Scientist: The target is a late competence development ComFB family protein from Bacillaceae.

Target sequence: MRVFNAMEPLVAEALHENWSDINMPCKCDTCKNDVIAITLNSLKPRYVSKDYGMAFVKAQYFDKQMKADMYVKIGEAVRKVAENPQCENYNFIPSNSQL

Starting minibinder sequence: SKQIERLILQLFLKYLSLRRQIDKEENYEILERLYQQELQTIRQLLEAVDIHNSPDDARLIRFAKRMEVKTKRDIREARRRINQ

This is the structural model for those sequences.
């Protein structure tokens, strides 16, 4: 199948480029993926089927308003994950560590 | 054809590379040259899309025409700043 949501690589790239500046209690891969997933579920998908379709969507997102709207959704997702992490670092307490 | 679709892809990748360079550049002489390359790329993109003649490209054509207008404005502004 040659259809995919062009927003997936866009959001992942935007988060990756800003990751070092994001302040969260846990920045493991699970938390990062949760941020991406929550962000994607809050954005209108942009399905593409042609080889150049991804590049076209990227070009559209040089528009300041569209880029700003995406970063607002990323920030909201970051806040949600930071307030309630679902990773093993927050859901795992090794029994040996309590001794 | 797949050849024309590959050309359209290559032109968009060049456009994106130019946009990233423009975003980081502050020298108006260099900016003017980058904007000229961007305008040439947009015009080549419009040409390639016309050859491709796909109904799915309507939004792409409108985007490219808007960017052509914007880039022409940016060239005039950069030239004005160089002369100041």
């Amino acid at each position: 199948m040659r259809v995919f949501n062009a927003m997936e690589p866009l959001v992942a790239e935007a988060l990756h480029e800003n990751w070092s500046d994001i302040n969260m209690p846990c920045k493991c891969d699970t938390c990062k993926n949760d941020v991406i997933a929550i962000t994607l579920n809050s954005l209108k998908p942009r399905y593409v089927s042609k080889d150049y379709g991804m590049a076209f969507v990227k070009a559209q997102y040089f528009d300041k308003q569209m880029k700003a709207d995406m970063y607002v959704k990323i920030g909201e997702a970051v806040r949600k994950v930071a307030e309630n992490p679902q990773c093993e670092n927050y859901n795992f307490i090794p029994s040996n560590s309590q001794l | 054809s797949k050849q024309i679709e590959r050309l359209i892809l290559q032109l968009f990748l060049k456009y994106l590379s130019l946009r990233r360079q423009i975003d980081k550049e502050e020298n108006y002489e260099i900016l003017e040259r980058l904007y000229q390359q961007e305008l040439q790329t947009i015009r080549q993109l419009l040409e390639a899309v016309d050859i491709h003649n796909s109904p799915d490209d309507a939004r792409l054509i409108r985007f490219a025409k808007r960017m052509e207008v914007k880039t022409k404005r940016d060239i005039r502004e950069a030239r004005r700043r160089i002369n100041q």

Colleague: All structures and outcomes here are computed, so each verdict rests on a prediction rather than a measurement.

Scientist: In what direction, if any, would the binder mutation F12W move binding?

Colleague: Sharply downward, by prediction. The binder's Phe12, in helix 1, rests against the target's Ala55, Phe56 and Ala59. With tryptophan, the binder cannot be placed reliably, perhaps because the larger ring does not fit so close to the target's helix.

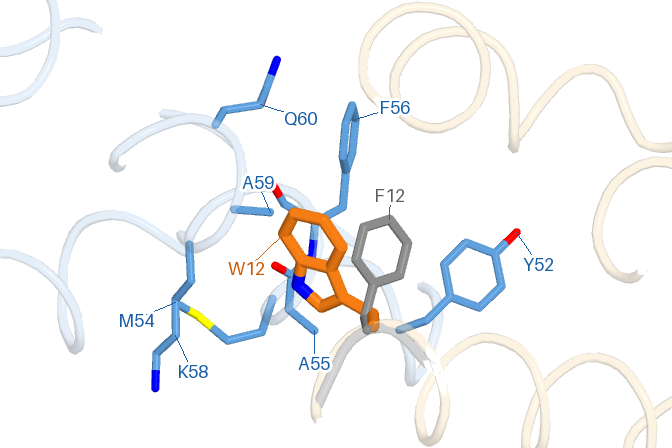
F12W laid onto the earlier design's pose, with the old side chain gray, the new one orange, and target residues including Ala55, Phe56 and Ala59 blue. In every panel, a dashed line is a polar contact in that particular model; a bond that most other predictions lack is treated as absent in the text.

Scientist: How would you classify E5V for affinity: enhancing, neutral or detrimental?

Colleague: Strongly detrimental, as modelled. The binder's Glu5 lies against the target's Tyr52, and the valine mutant has no dependable bound position. A short, branched side chain may be unable to reproduce that contact.

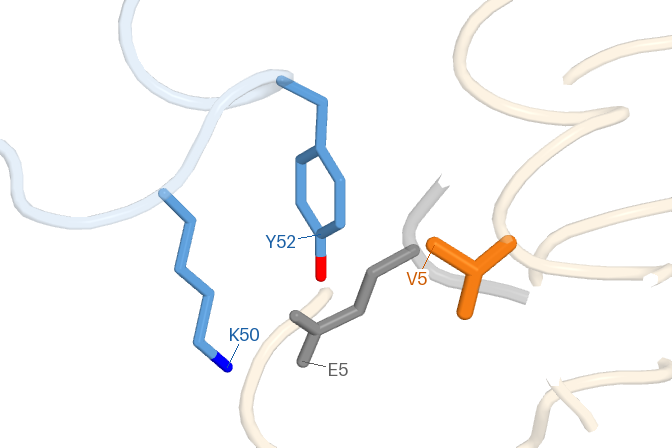
E5V beside the target's Lys50 and Tyr52.

Scientist: What's F63M likely to do to binding?

Colleague: It is predicted to diminish it greatly. The binder's Phe63, in helix 3, covers the target's Phe56, Ala59 and Gln60. Methionine leaves the arrangement of the complex uncertain, suggesting that this patch prefers a broad, flat ring to a flexible chain.

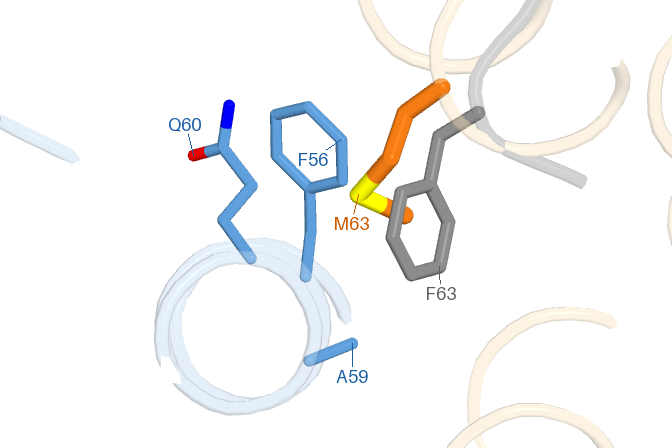
F63M with the target's Phe56, Ala59 and Gln60.

Scientist: If F12E and S54W went in together, would the complex be more or less stable?

Colleague: Far less stable in the prediction, with no clear docking. Glutamate puts a charge where the binder's Phe12 meets a nonpolar patch, a plausible penalty. But the binder's loop residue Ser54, which only grazes the target's Lys50, also becomes much bulkier, so neither mutation can be blamed alone.

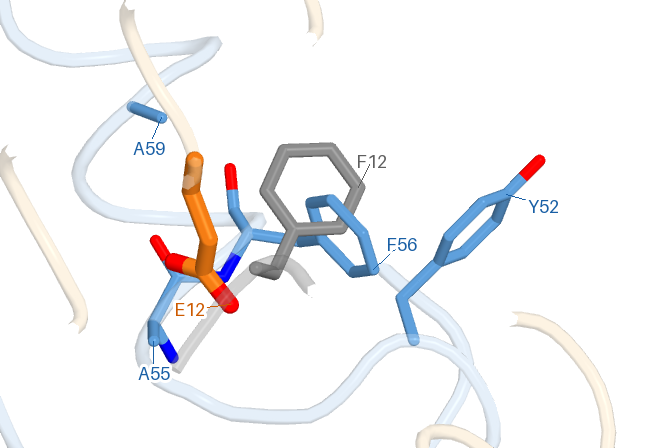
F12E among the target's Tyr52, Ala55, Phe56 and Ala59.

Scientist: Compared with the best design so far, does the R20L mutant have improved binding?

Colleague: No, predicted binding declines steeply, and the starting design stays ahead. The binder's Arg20 only brushes the target's Phe62, yet the mutant has no trustworthy placement. So light a contact does not explain the loss.

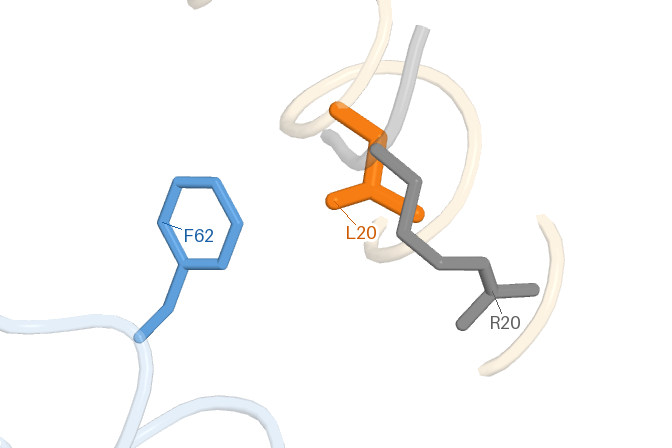
R20L near the target's Phe62.

Scientist: Is binding lower or higher after R59E?

Colleague: Higher, as computed, so R59E is carried forward. The binder's Arg59, in helix 3, holds a positive charge close to the target's Arg46. Glutamate forms a salt bridge there instead, keeps the contact with the target's Phe56 and adds a hydrogen bond to its Gln60. Turning repulsion into attraction probably explains the gain. Elsewhere, the binder's Arg20 settles against the target's Phe62, while the binder's Leu16 leaves the target's Ala55.

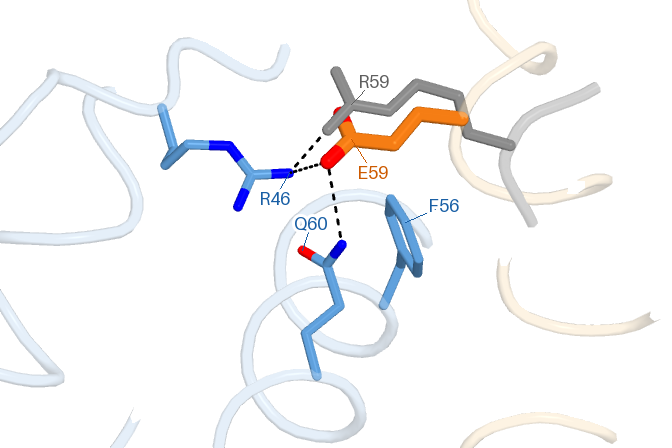
R59E with the target's Arg46, Phe56 and Gln60.

Scientist: Which way, if any, would I8M plus F63W move binding?

Colleague: Upward, in the prediction, and both are kept. The binder's Met8 touches the target's Tyr52 as isoleucine does, and the binder's Trp63 offers a larger ring to the target's Phe56, Ala59 and Gln60. The binder's Glu5 gains a salt bridge with the target's Lys50. The target's Tyr52 gains contact with the binder's Phe12 but loses a hydrogen bond to the binder's His52. The credit belongs to the pair, since neither mutation appears alone.

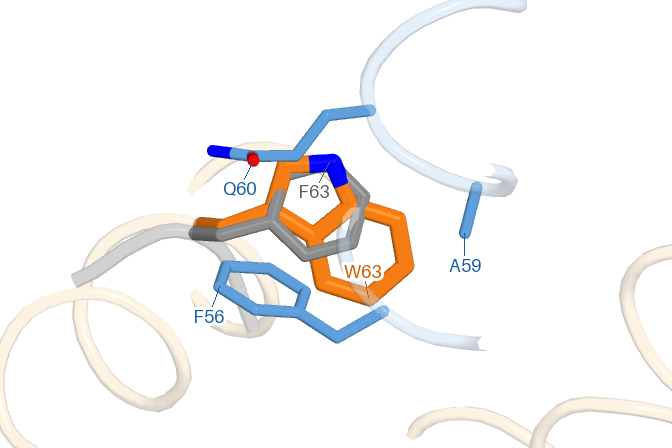
F63W against the target's Phe56, Ala59 and Gln60.

Scientist: Is E5S with R19D enhancing, neutral or detrimental for affinity?

Colleague: Severely detrimental, by prediction, and no convincing complex emerges. Serine cannot keep the salt bridge from the binder's Glu5 to the target's Lys50, and aspartate offers the target's Phe62 less surface than the binder's Arg19 does. Either or both could be responsible.

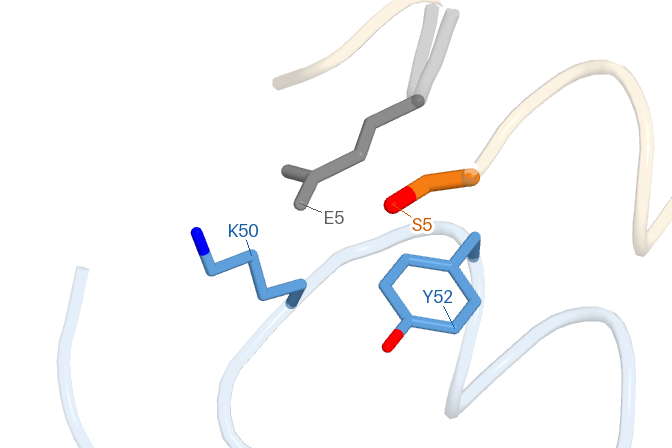
E5S near the target's Lys50 and Tyr52.

Scientist: What is F12L likely to do?

Colleague: Likely nothing to predicted binding, so the binder keeps Phe12. Leucine still reaches the target's Tyr52, Ala55 and Phe56, though it misses Ala59. In this design, a moderately sized hydrophobic side chain seems sufficient even without a ring.

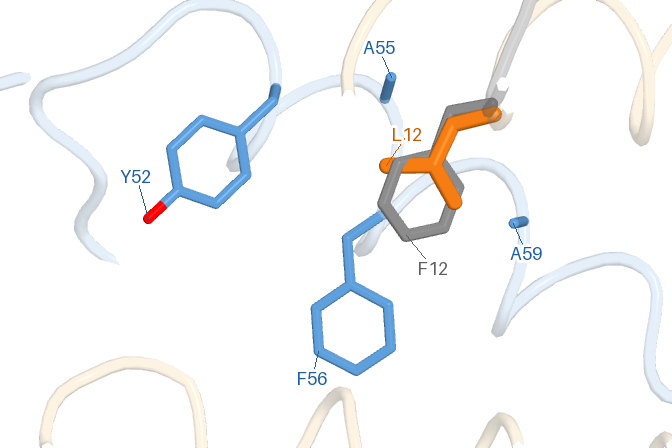
F12L with the target's Tyr52, Ala55, Phe56 and Ala59.

Scientist: Would L60I make the complex more or less stable?

Colleague: About equally stable, as modelled, and it is not adopted. Like the binder's Leu60, isoleucine sits against the target's Tyr52 and Phe56. The binder's Glu5, Phe12 and His52 lose packing against the target's Lys50, Ala59 and Tyr52, respectively, at no evident cost.

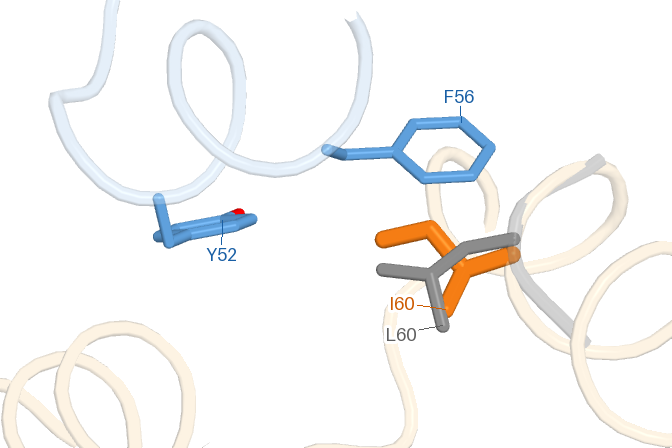
L60I beside the target's Tyr52 and Phe56.

Scientist: Does L16Y combined with L60I improve on the best design so far?

Colleague: No, computed binding is on a par, and neither is kept. The binder's Tyr16 retains leucine's contacts with the target's Lys58 and Phe62 but loses Ala59. The other contacts follow those of L60I alone, so tyrosine appears to be tolerated without adding anything.

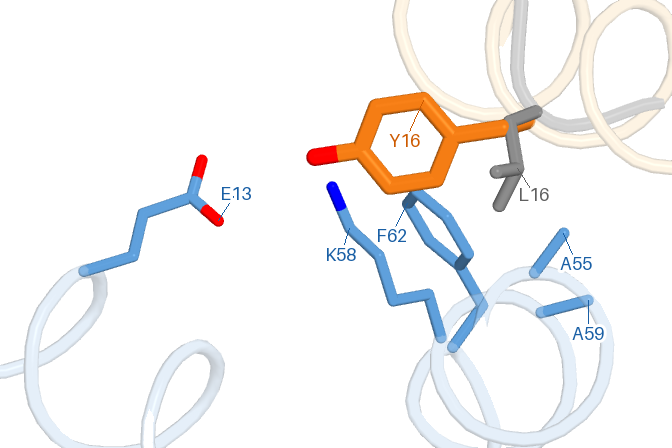
L16Y with target residues including Lys58, Ala59 and Phe62.

Scientist: After R20N, is binding lower or higher?

Colleague: Neither; it is predicted to be essentially the same, and the binder's Arg20 stays. Asparagine also touches the target's Phe62, so this design does not seem to need a positive charge there.

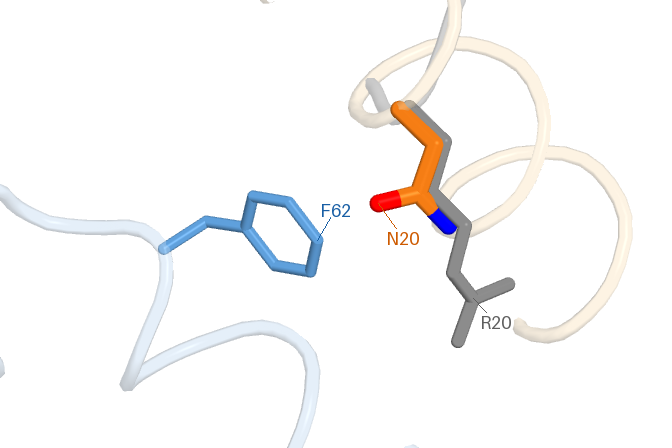
R20N next to the target's Phe62.

Scientist: In what direction would L60M move binding, if at all?

Colleague: It stays put in the prediction, so the binder's Leu60 remains. Methionine meets the target's Tyr52 and Phe56 too, although the binder's Glu5 loses packing with the target's Lys50, and the binder's Phe12 and His52 lose it with the target's Tyr52. Hydrophobic character may matter more here than exact shape.

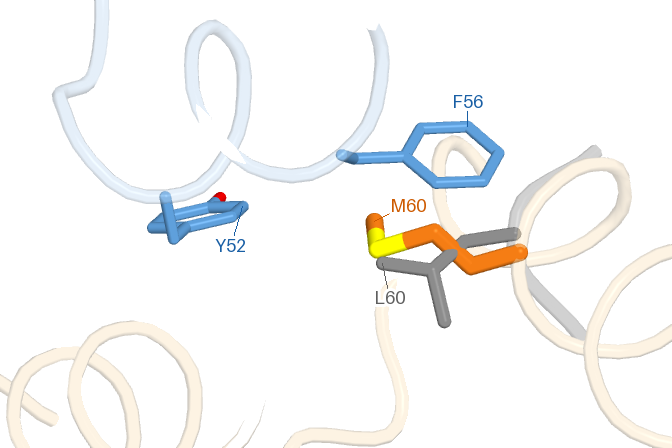
L60M against the target's Tyr52 and Phe56.

Scientist: How would you classify the effect of L16I on affinity?

Colleague: Enhancing, as computed, and it joins the best design so far. The binder's Ile16 meets the same target residues as leucine: Lys58, Ala59 and Phe62. The only addition is that the binder's Arg20 approaches the target's like-charged Lys58, which should not help. Isoleucine's branching may fit better, but the contacts do not explain the gain.

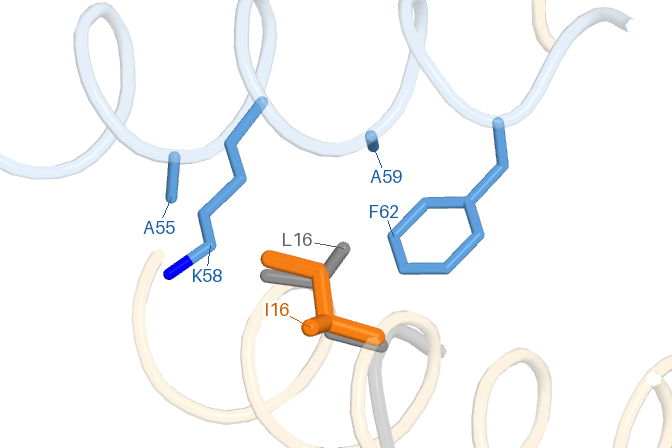
L16I among the target's Ala55, Lys58, Ala59 and Phe62.

Scientist: What's E59W likely to do to binding?

Colleague: It is expected to diminish it, so the binder keeps Glu59. Tryptophan leans on the target's Arg46 but gives up the salt bridge, along with the packing against the target's Phe56 and the hydrogen bond to its Gln60. Bulk apparently cannot replace a complementary charge.

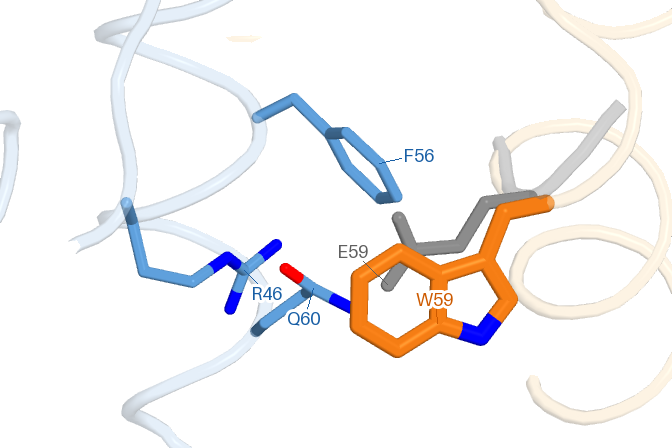
E59W with the target's Arg46, Phe56 and Gln60.

Scientist: With E5Y and I16M, would the complex be more or less stable?

Colleague: Much less stable, by prediction, with no reliable bound arrangement, and both are dropped. Tyrosine removes the charge that pairs the binder's Glu5 with the target's Lys50, while methionine replaces the binder's branched Ile16 with a flexible chain. Their effects cannot be separated.

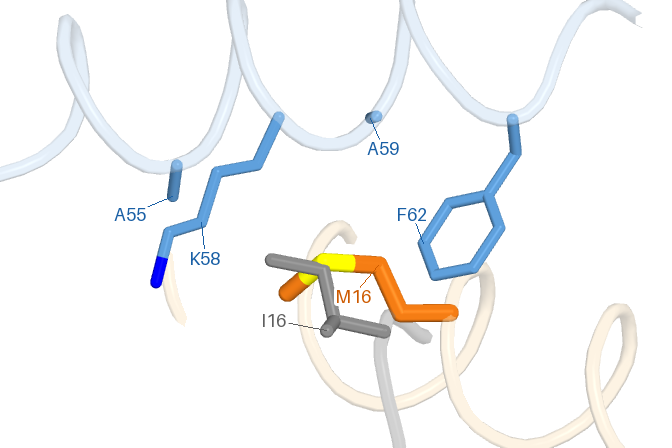
I16M near the target's Ala55, Lys58, Ala59 and Phe62.

Scientist: Does the R19M mutant bind better than the best design so far?

Colleague: No, modelled binding is comparable, so the binder retains Arg19. Both side chains lie against the target's Phe62, suggesting that arginine contributes its long carbon chain more than its charge.

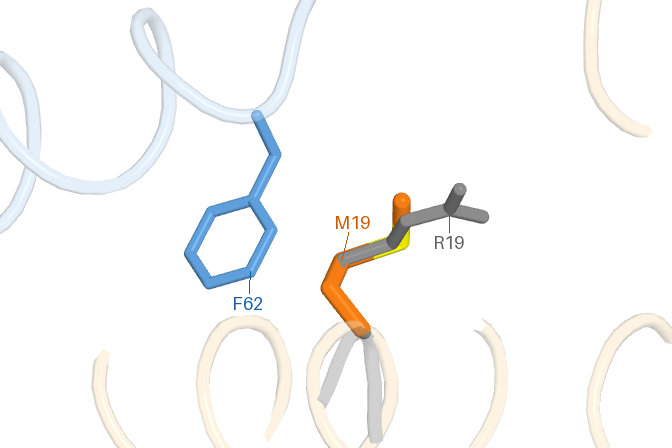
R19M beside the target's Phe62.

Scientist: Is binding lower or higher with R20M?

Colleague: Neither; the prediction is essentially unchanged, and the binder's Arg20 stays. Methionine keeps the contact with the target's Phe62 and removes the positive charge near its Lys58, so that repulsion probably costs little.

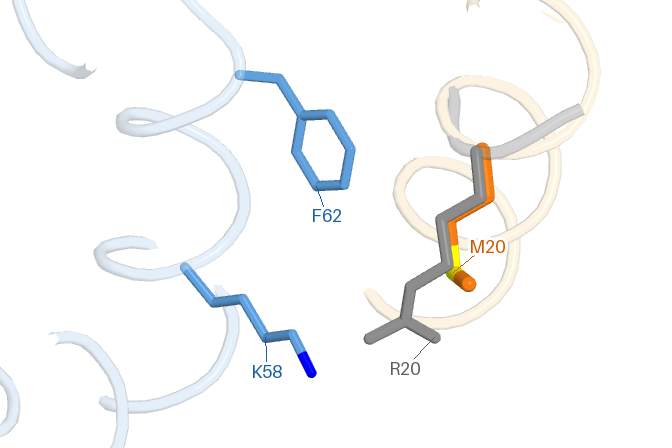
R20M with the target's Lys58 and Phe62.

Scientist: Which design ranks best overall?

Colleague: The one carrying I8M, L16I, R59E and F63W. It is predicted to bind far better than the start, with a confidently modelled interface.

Final sequence: SKQIERLMLQLFLKYISLRRQIDKEENYEILERLYQQELQTIRQLLEAVDIHNSPDDAELIRWAKRMEVKTKRDIREARRRINQ

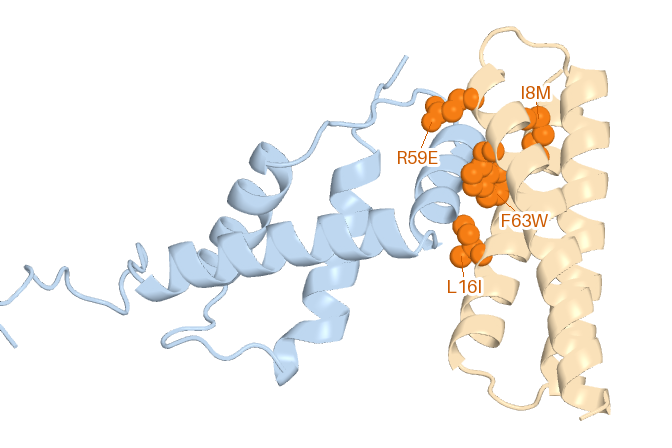
The whole final complex, with the target pale blue, the binder pale orange, and the side chains changed by I8M, L16I, R59E and F63W as orange spheres.

Scientist: What does this target want from a binder?

Colleague: The predictions favor a largely hydrophobic face on binder helices 1 and 3, covering the target's Tyr52, Ala55, Phe56, Ala59 and Phe62. On the binder, that means phenylalanine or leucine at 12, preferably isoleucine at 16, and leucine, isoleucine or methionine at 60. Position 63 favors an aromatic ring, with tryptophan's advantage seen only alongside Met8.

They also favor two binder glutamates facing positive charges in the target's loops: Glu59 opposite the target's Arg46, and Glu5 opposite its Lys50. Binder positions 19 and 20, against the target's Phe62, allow some freedom in the improved designs, with methionine tolerated at either and asparagine at 20.

On the binder, the predictions argue against arginine or tryptophan at 59 and, at least in the starting design, valine at 5, tryptophan at 12, leucine at 20 and methionine at 63. Glutamate at 12, methionine at 16, aspartate at 19, tryptophan at 54, and serine or tyrosine at 5 also deserve caution, though each appears only in a double mutant.